# Shaping a nanobody against a VRR-NUC domain protein

The starting design was a nanobody set against two helices, a strand and the adjoining loops of a VRR-NUC domain-containing protein from Synechococcales. All structures and binding effects described here came from computation, not experiment.

Target sequence: MASSPSEHEIQQRIRLACGRGAVRLWRNNTGALVDQQGRFVRFGLCKGSSDLIGLRALEITPELVGQRLAQFVALEIKTSSGTVSQEQQAFLRLVQELGGVAAVCRSIEQARAVLDIGPAGGPSE

Starting nanobody: QVQLVESGGGLVQAGGSLRLSCAASGSDFSKKVFGWYRQAPGKQRELVAAISTGGRPNYADSVKGRFTLSRDNAKNTVYLQMNSLKPEDTAVYYCNVFGIIEYWGQGTQVTVSS

The predicted pose of the binder on its target:
Amino acid sequence: MASSPSEHEIQQRIRLACGRGAVRLWRNNTGALVDQQGRFVRFGLCKGSSDLIGLRALEITPELVGQRLAQFVALEIKTSSGTVSQEQQAFLRLVQELGGVAAVCRSIEQARAVLDIGPAGGPSE
Amino acid sequence: QVQLVESGGGLVQAGGSLRLSCAASGSDFSKKVFGWYRQAPGKQRELVAAISTGGRPNYADSVKGRFTLSRDNAKNTVYLQMNSLKPEDTAVYYCNVFGIIEYWGQGTQVTVSS
């Protein structure tokens, strides 16, 4: 007579069981609210984005040549004088260690260089 | 850890050219993203140009068309070719490596006289 697990419980079980080793999974809480000035504010990735978002490290093999893979990207944005916390550095190192792009960026030119894109915004040009 | 040594600065007349070099020590030069910053007296340090691991440069608007950034992975060196120099280009120029931890050179002075 055990009750069925809720969606929240299923997500937590998946994250704990699968989000280790070469895989990381994070909750993506999306929604909207009204701030103190009465302005409509959205949060989370984007409308329709999934409940769990993450990355999976993949070793490149000859079978993958010619295929397209999405590379996980983490950019920590700071002003010219902004400091990076230990927690922020640890997250960036995790992403980099698993094969993603991770950096602190203080300008659009830095971000373009880290992402290897030009001012026109795309490699498909 | 990375050590960066700039060279090529000096005094030049407006309209002239200089080529700055940044020699990098340490491992994995080809995997690093490099940049040049400059700082004039009394001003904030500003990014001049940055170059990706694949060699794609990006420039601040103030130097586009006049400066060319390149890298030579065989020599572990990054170059900034500066043409059509103006007095407002006068500054100390710093080479750096971008990333989670940033590394900086000691800087090289560029002075453009009118």

Residues are numbered sequentially along each chain, not by an antibody scheme. In CDR3, I100 nestled among target Q89, L92, R93, Q96 and A102, and G99 made a backbone hydrogen bond to target V104. Nearby, binder F98 lay against target Q110, and binder E102 formed a salt bridge with target R106. In CDR2, S52 and R56 held target D116, while N58 reached target R112 and I117. Binder V33 and L47 rested on target A113 and E109, respectively.

Each round applied substitutions to the template, the best design up to that point.

## 1. S52->T and N58->D

This pair scored below the template. Binder S52 had hydrogen-bonded to target D116, and binder N58 to the target's I117 backbone. Branching or added negative charge may have disturbed these bonds, but the variant could not be placed reliably.

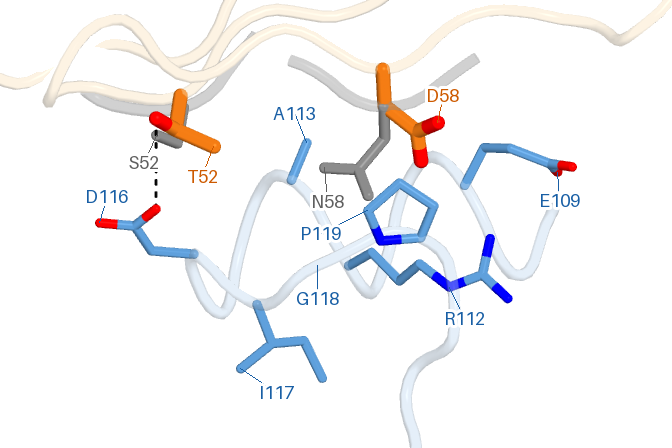
S52->T and N58->D near target R112, D116 and I117, with old side chains gray, new ones orange and target residues blue. Throughout, dashed lines are the polar contacts of just the one model drawn; the text counts only contacts that most of the models share.

## 2. F98->L and G99->L

The two leucines were predicted to impair binding. They replaced the ring on target Q110 and the glycine bonded to target V104. Glycine allows close backbone approach, which leucine might obstruct, though no dependable structure showed this.

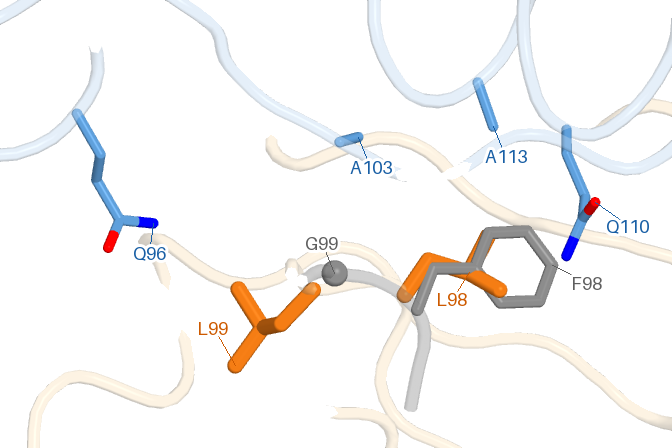
F98->L and G99->L beside target Q96, A103 and Q110.

## 3. A50->Q and F98->D

These substitutions were predicted to destabilize the complex. Binder A50 had only grazed target E109 and A113, whereas F98 had covered target Q110. Trading an aromatic ring for a short acid plausibly cost packing, but the new arrangement was uncertain.

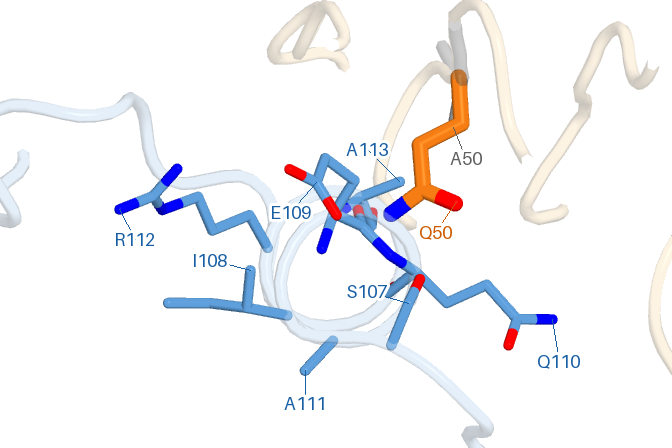
A50->Q laid onto the template's pose, near target E109, Q110 and A113.

## 4. A50->S and G99->S

The double serine variant scored below the template. Its position on the target was unresolved. Even a small side chain at binder position 99 may hinder pairing with target V104, although S50 could also have contributed.

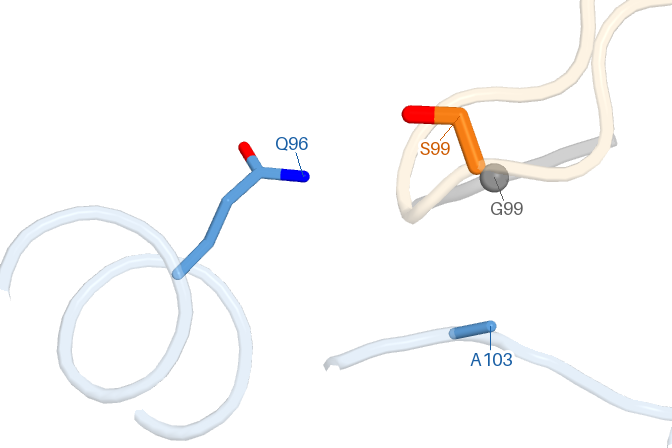
G99->S with target Q96 and A103.

## 5. N58->V

Valine scored about level with the template and was not kept. Packing on target R112 and the hydrogen bond to target I117 gave way to packing on target E109, apparently an even trade in this setting.

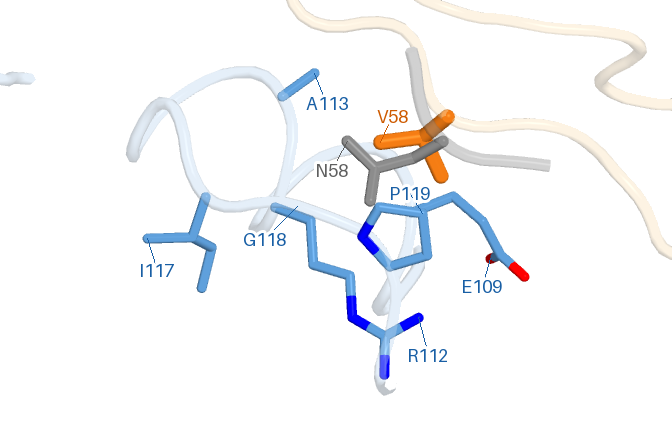
N58->V among target E109, R112 and I117.

## 6. D28->T and V33->P

Predicted binding was essentially unchanged, so the template stayed. Binder position 28 had no lasting contact either way. Proline only brushed target A113, where valine had packed, but new contacts may have compensated: binder A50 with target E109, and binder F98 with target A113 and V114.

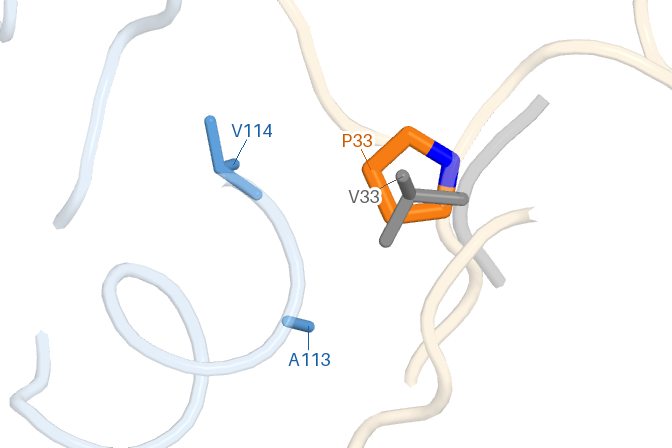
V33->P beside target A113 and V114.

## 7. I51->E

This substitution scored on a par with the template and was set aside. Isoleucine had skimmed target A113, and glutamate found no steady partner. Gains elsewhere, including a backbone bond from binder T53 to target A113, seemed to balance lost packing on target E109 and R112.

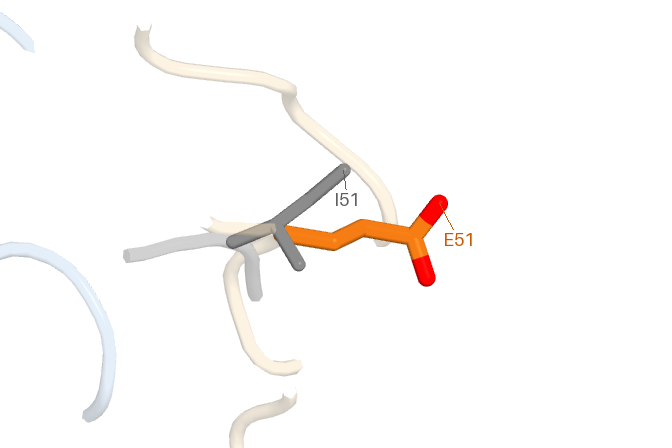
I51->E, with no target residue near enough to draw.

## 8. R56->K and Y59->H

Together these were predicted to improve binding, and both entered the template. Lysine preserved arginine's salt bridge and backbone hydrogen bond with target D116, and its packing spread from target I117 to D116 and G118. Its slimmer tip may have fitted this loop better. Binder position 59 still only grazed target E109, but neither substitution was tested alone.

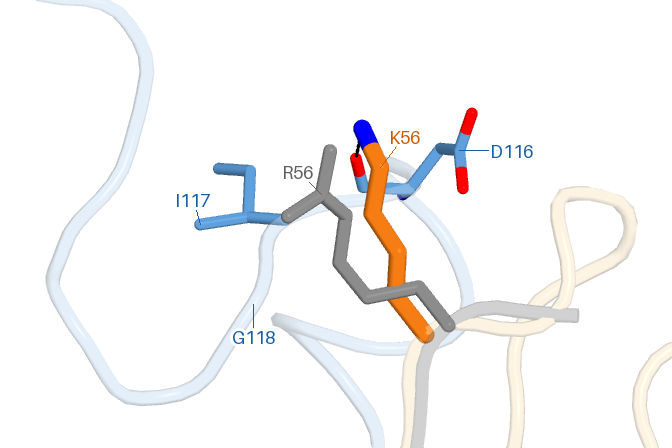
R56->K along target D116, I117 and G118.

## 9. S52->D and I100->V

This variant scored far below the new template and gave no trustworthy pose. Aspartate probably repelled target D116, serine's former partner. The shorter valine may also have filled less of the patch around target L92 and A102.

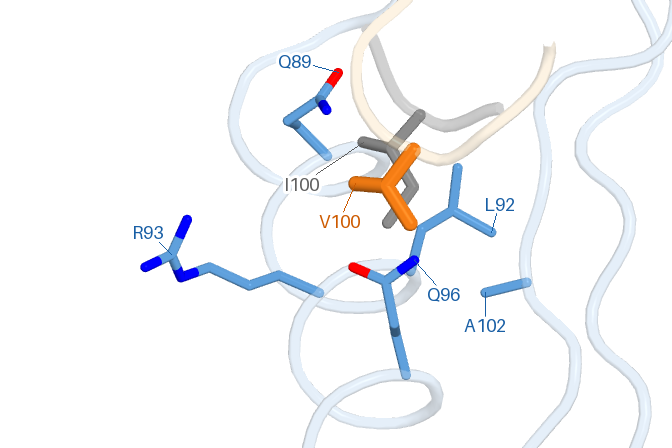
I100->V among target Q89, L92, R93, Q96 and A102.

## 10. V33->W and F98->Q

The combination was predicted to destabilize the complex severely. Binder V33 had touched target A113, and F98 had packed against target Q110 and V114. Without a reliable structure, this round could not separate added bulk from the loss of phenylalanine's nonpolar surface.

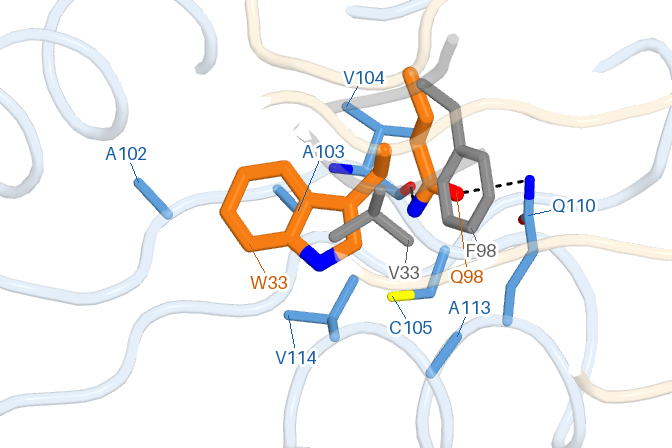
V33->W and F98->Q near target A103, Q110, A113 and V114.

## 11. A50->F and N58->D

These changes were predicted to impair binding. Phenylalanine gained packing on target E109 and Q110, but aspartate kept only target P119, losing E109, R112 and the I117 backbone bond. Unlike asparagine, aspartate has no side-chain hydrogen-bond donor. Binder Y37 also lost its bond to target Q110, and the losses apparently outweighed the gains.

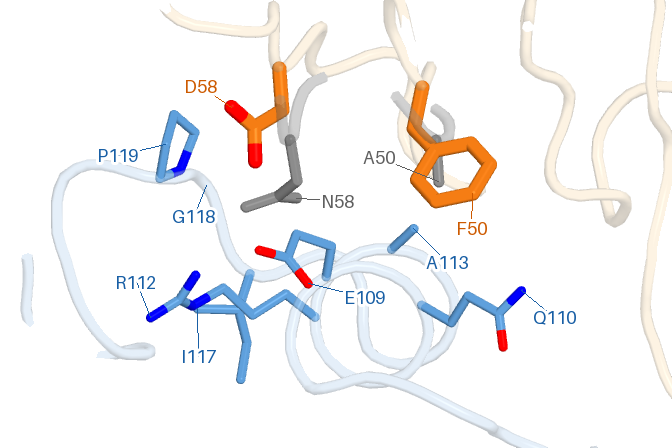
A50->F and N58->D with target E109, Q110, R112 and P119.

## 12. S52->E and G99->K

The charged pair scored far below the template. No convincing pose emerged, but glutamate would put an acid beside target D116, and lysine might crowd the backbone pairing with target V104.

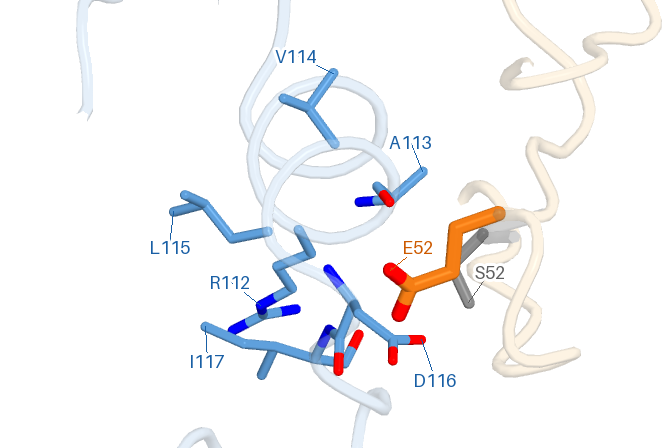
S52->E superimposed on the template's pose, near target A113 and D116.

## 13. N58->L and E102->D

This round's substitutions were predicted to impair binding sharply. Leucine cannot reproduce asparagine's bond to target I117, and the shorter aspartate may have fallen short of target R106. Valine's earlier tolerance at binder position 58 cast some suspicion on E102->D, though the new contacts were undetermined.

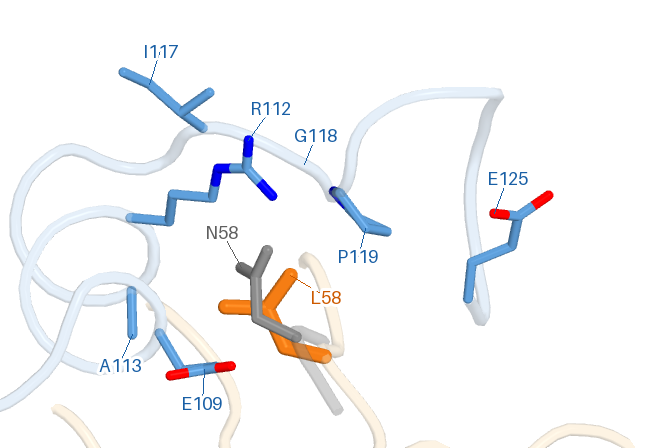
N58->L near target E109, R112, I117 and P119.

## 14. S52->Y and G99->S

Here the complex was predicted to be strongly destabilized. Tyrosine may have been too large for serine's place by target A113 and D116, and the glycine facing target V104 was again gone. The model was too uncertain to apportion blame.

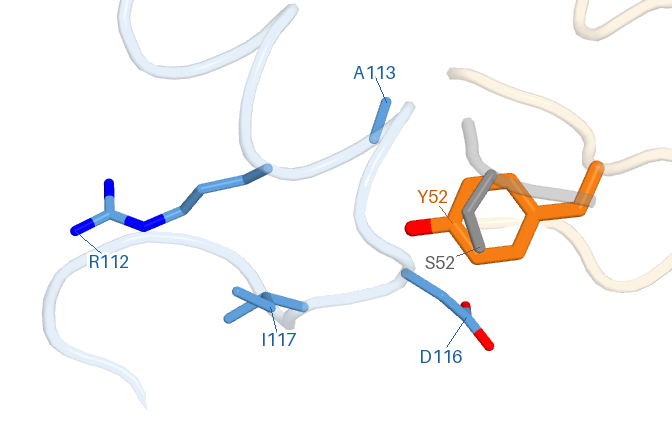
S52->Y beside target R112, A113 and D116.

## 15. G54->R

Arginine was predicted to stabilize the complex and joined the template. Glycine had offered target D116 a backbone hydrogen bond, whereas arginine packed against it and formed a salt bridge. Because this substitution came alone, the gain belonged to it, probably through a second positive charge at that acid.

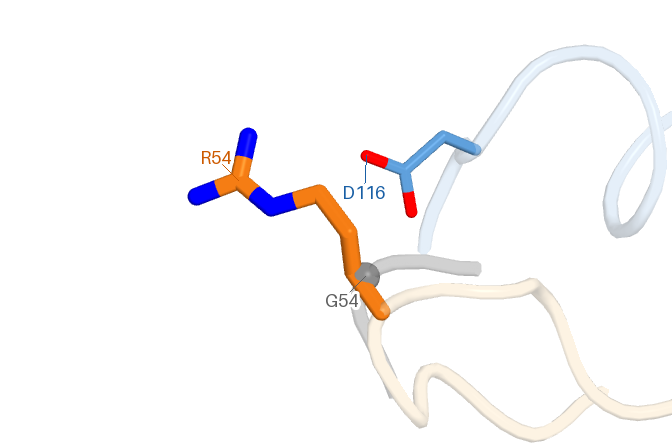
G54->R next to target D116.

## 16. K56->R and N58->T

Restoring arginine alongside a threonine scored below the template. R56 kept the bonds to target D116 but exchanged target G118 for I117. Threonine retained target E109 while losing R112 and the I117 backbone bond. Either change could have loosened the fit along this loop.

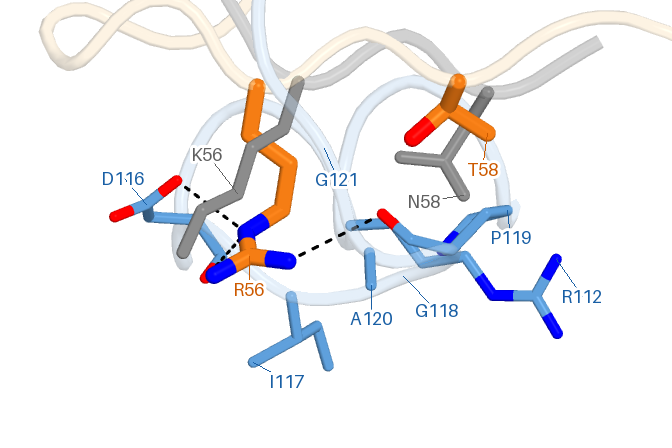
K56->R and N58->T by target R112, D116, I117 and G118.

## 17. S52->A and I100->A

The two alanines were predicted to impair binding greatly. Binder A52 kept its packing but lacked the hydroxyl that had bonded to target D116, and binder K56 also lost contacts there. Binder A100 made backbone bonds to target Q89 and A102, yet packed only on target L92. The new bonds apparently could not offset the combined losses.

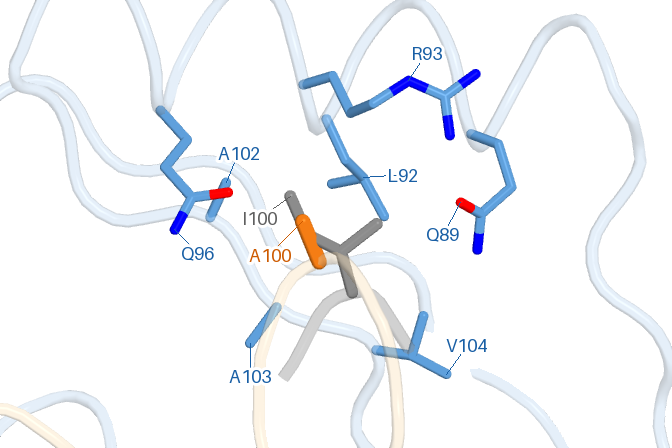
I100->A facing target Q89, L92, R93, Q96 and A102.

## 18. V33->W and I101->E

This pair scored above the template and was kept. Where valine had touched target A113, tryptophan reached the nonpolar target residues V101, A103 and V114. Binder position 101, previously without a steady partner, formed a salt bridge with target R93. Either could explain the gain. Tryptophan's acceptance here suggested that F98->Q had been the liability in round 10, although the templates differed.

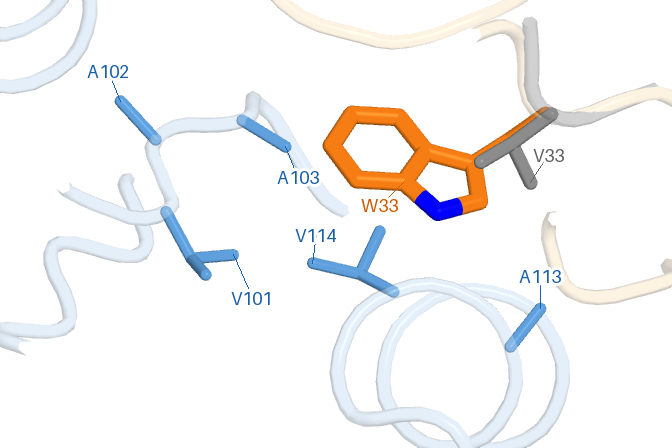
V33->W against target V101, A103 and V114.

## The final design and what the target favors

The best design came from round 18 and carried V33->W, G54->R, R56->K, Y59->H and I101->E. It scored far above the start, with a moderately confident predicted interface.

Final nanobody: QVQLVESGGGLVQAGGSLRLSCAASGSDFSKKWFGWYRQAPGKQRELVAAISTRGKPNHADSVKGRFTLSRDNAKNTVYLQMNSLKPEDTAVYYCNVFGIEEYWGQGTQVTVSS

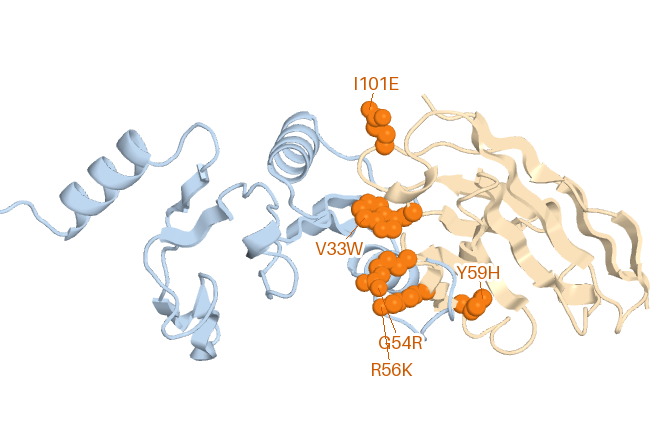
The final complex, with the target pale blue, the binder pale orange and side chains changed from the start as orange spheres.

The predictions favored surrounding target D116 with a small hydroxyl at binder position 52 and positive side chains at 54 and 56. Asparagine at binder position 58 suited the same loop, though valine was tolerated early on. Nonpolar packing came from binder W33, F98 and I100, while binder G99 paired with the target strand. Glutamates at binder positions 101 and 102 complemented target R93 and R106.

The predictions disfavored replacing binder S52, particularly with acids or bulk, adding a side chain at G99, removing the F98 ring, or shortening I100 or E102. These warnings all came from paired substitutions, so each is less certain than the predicted benefit of arginine at position 54.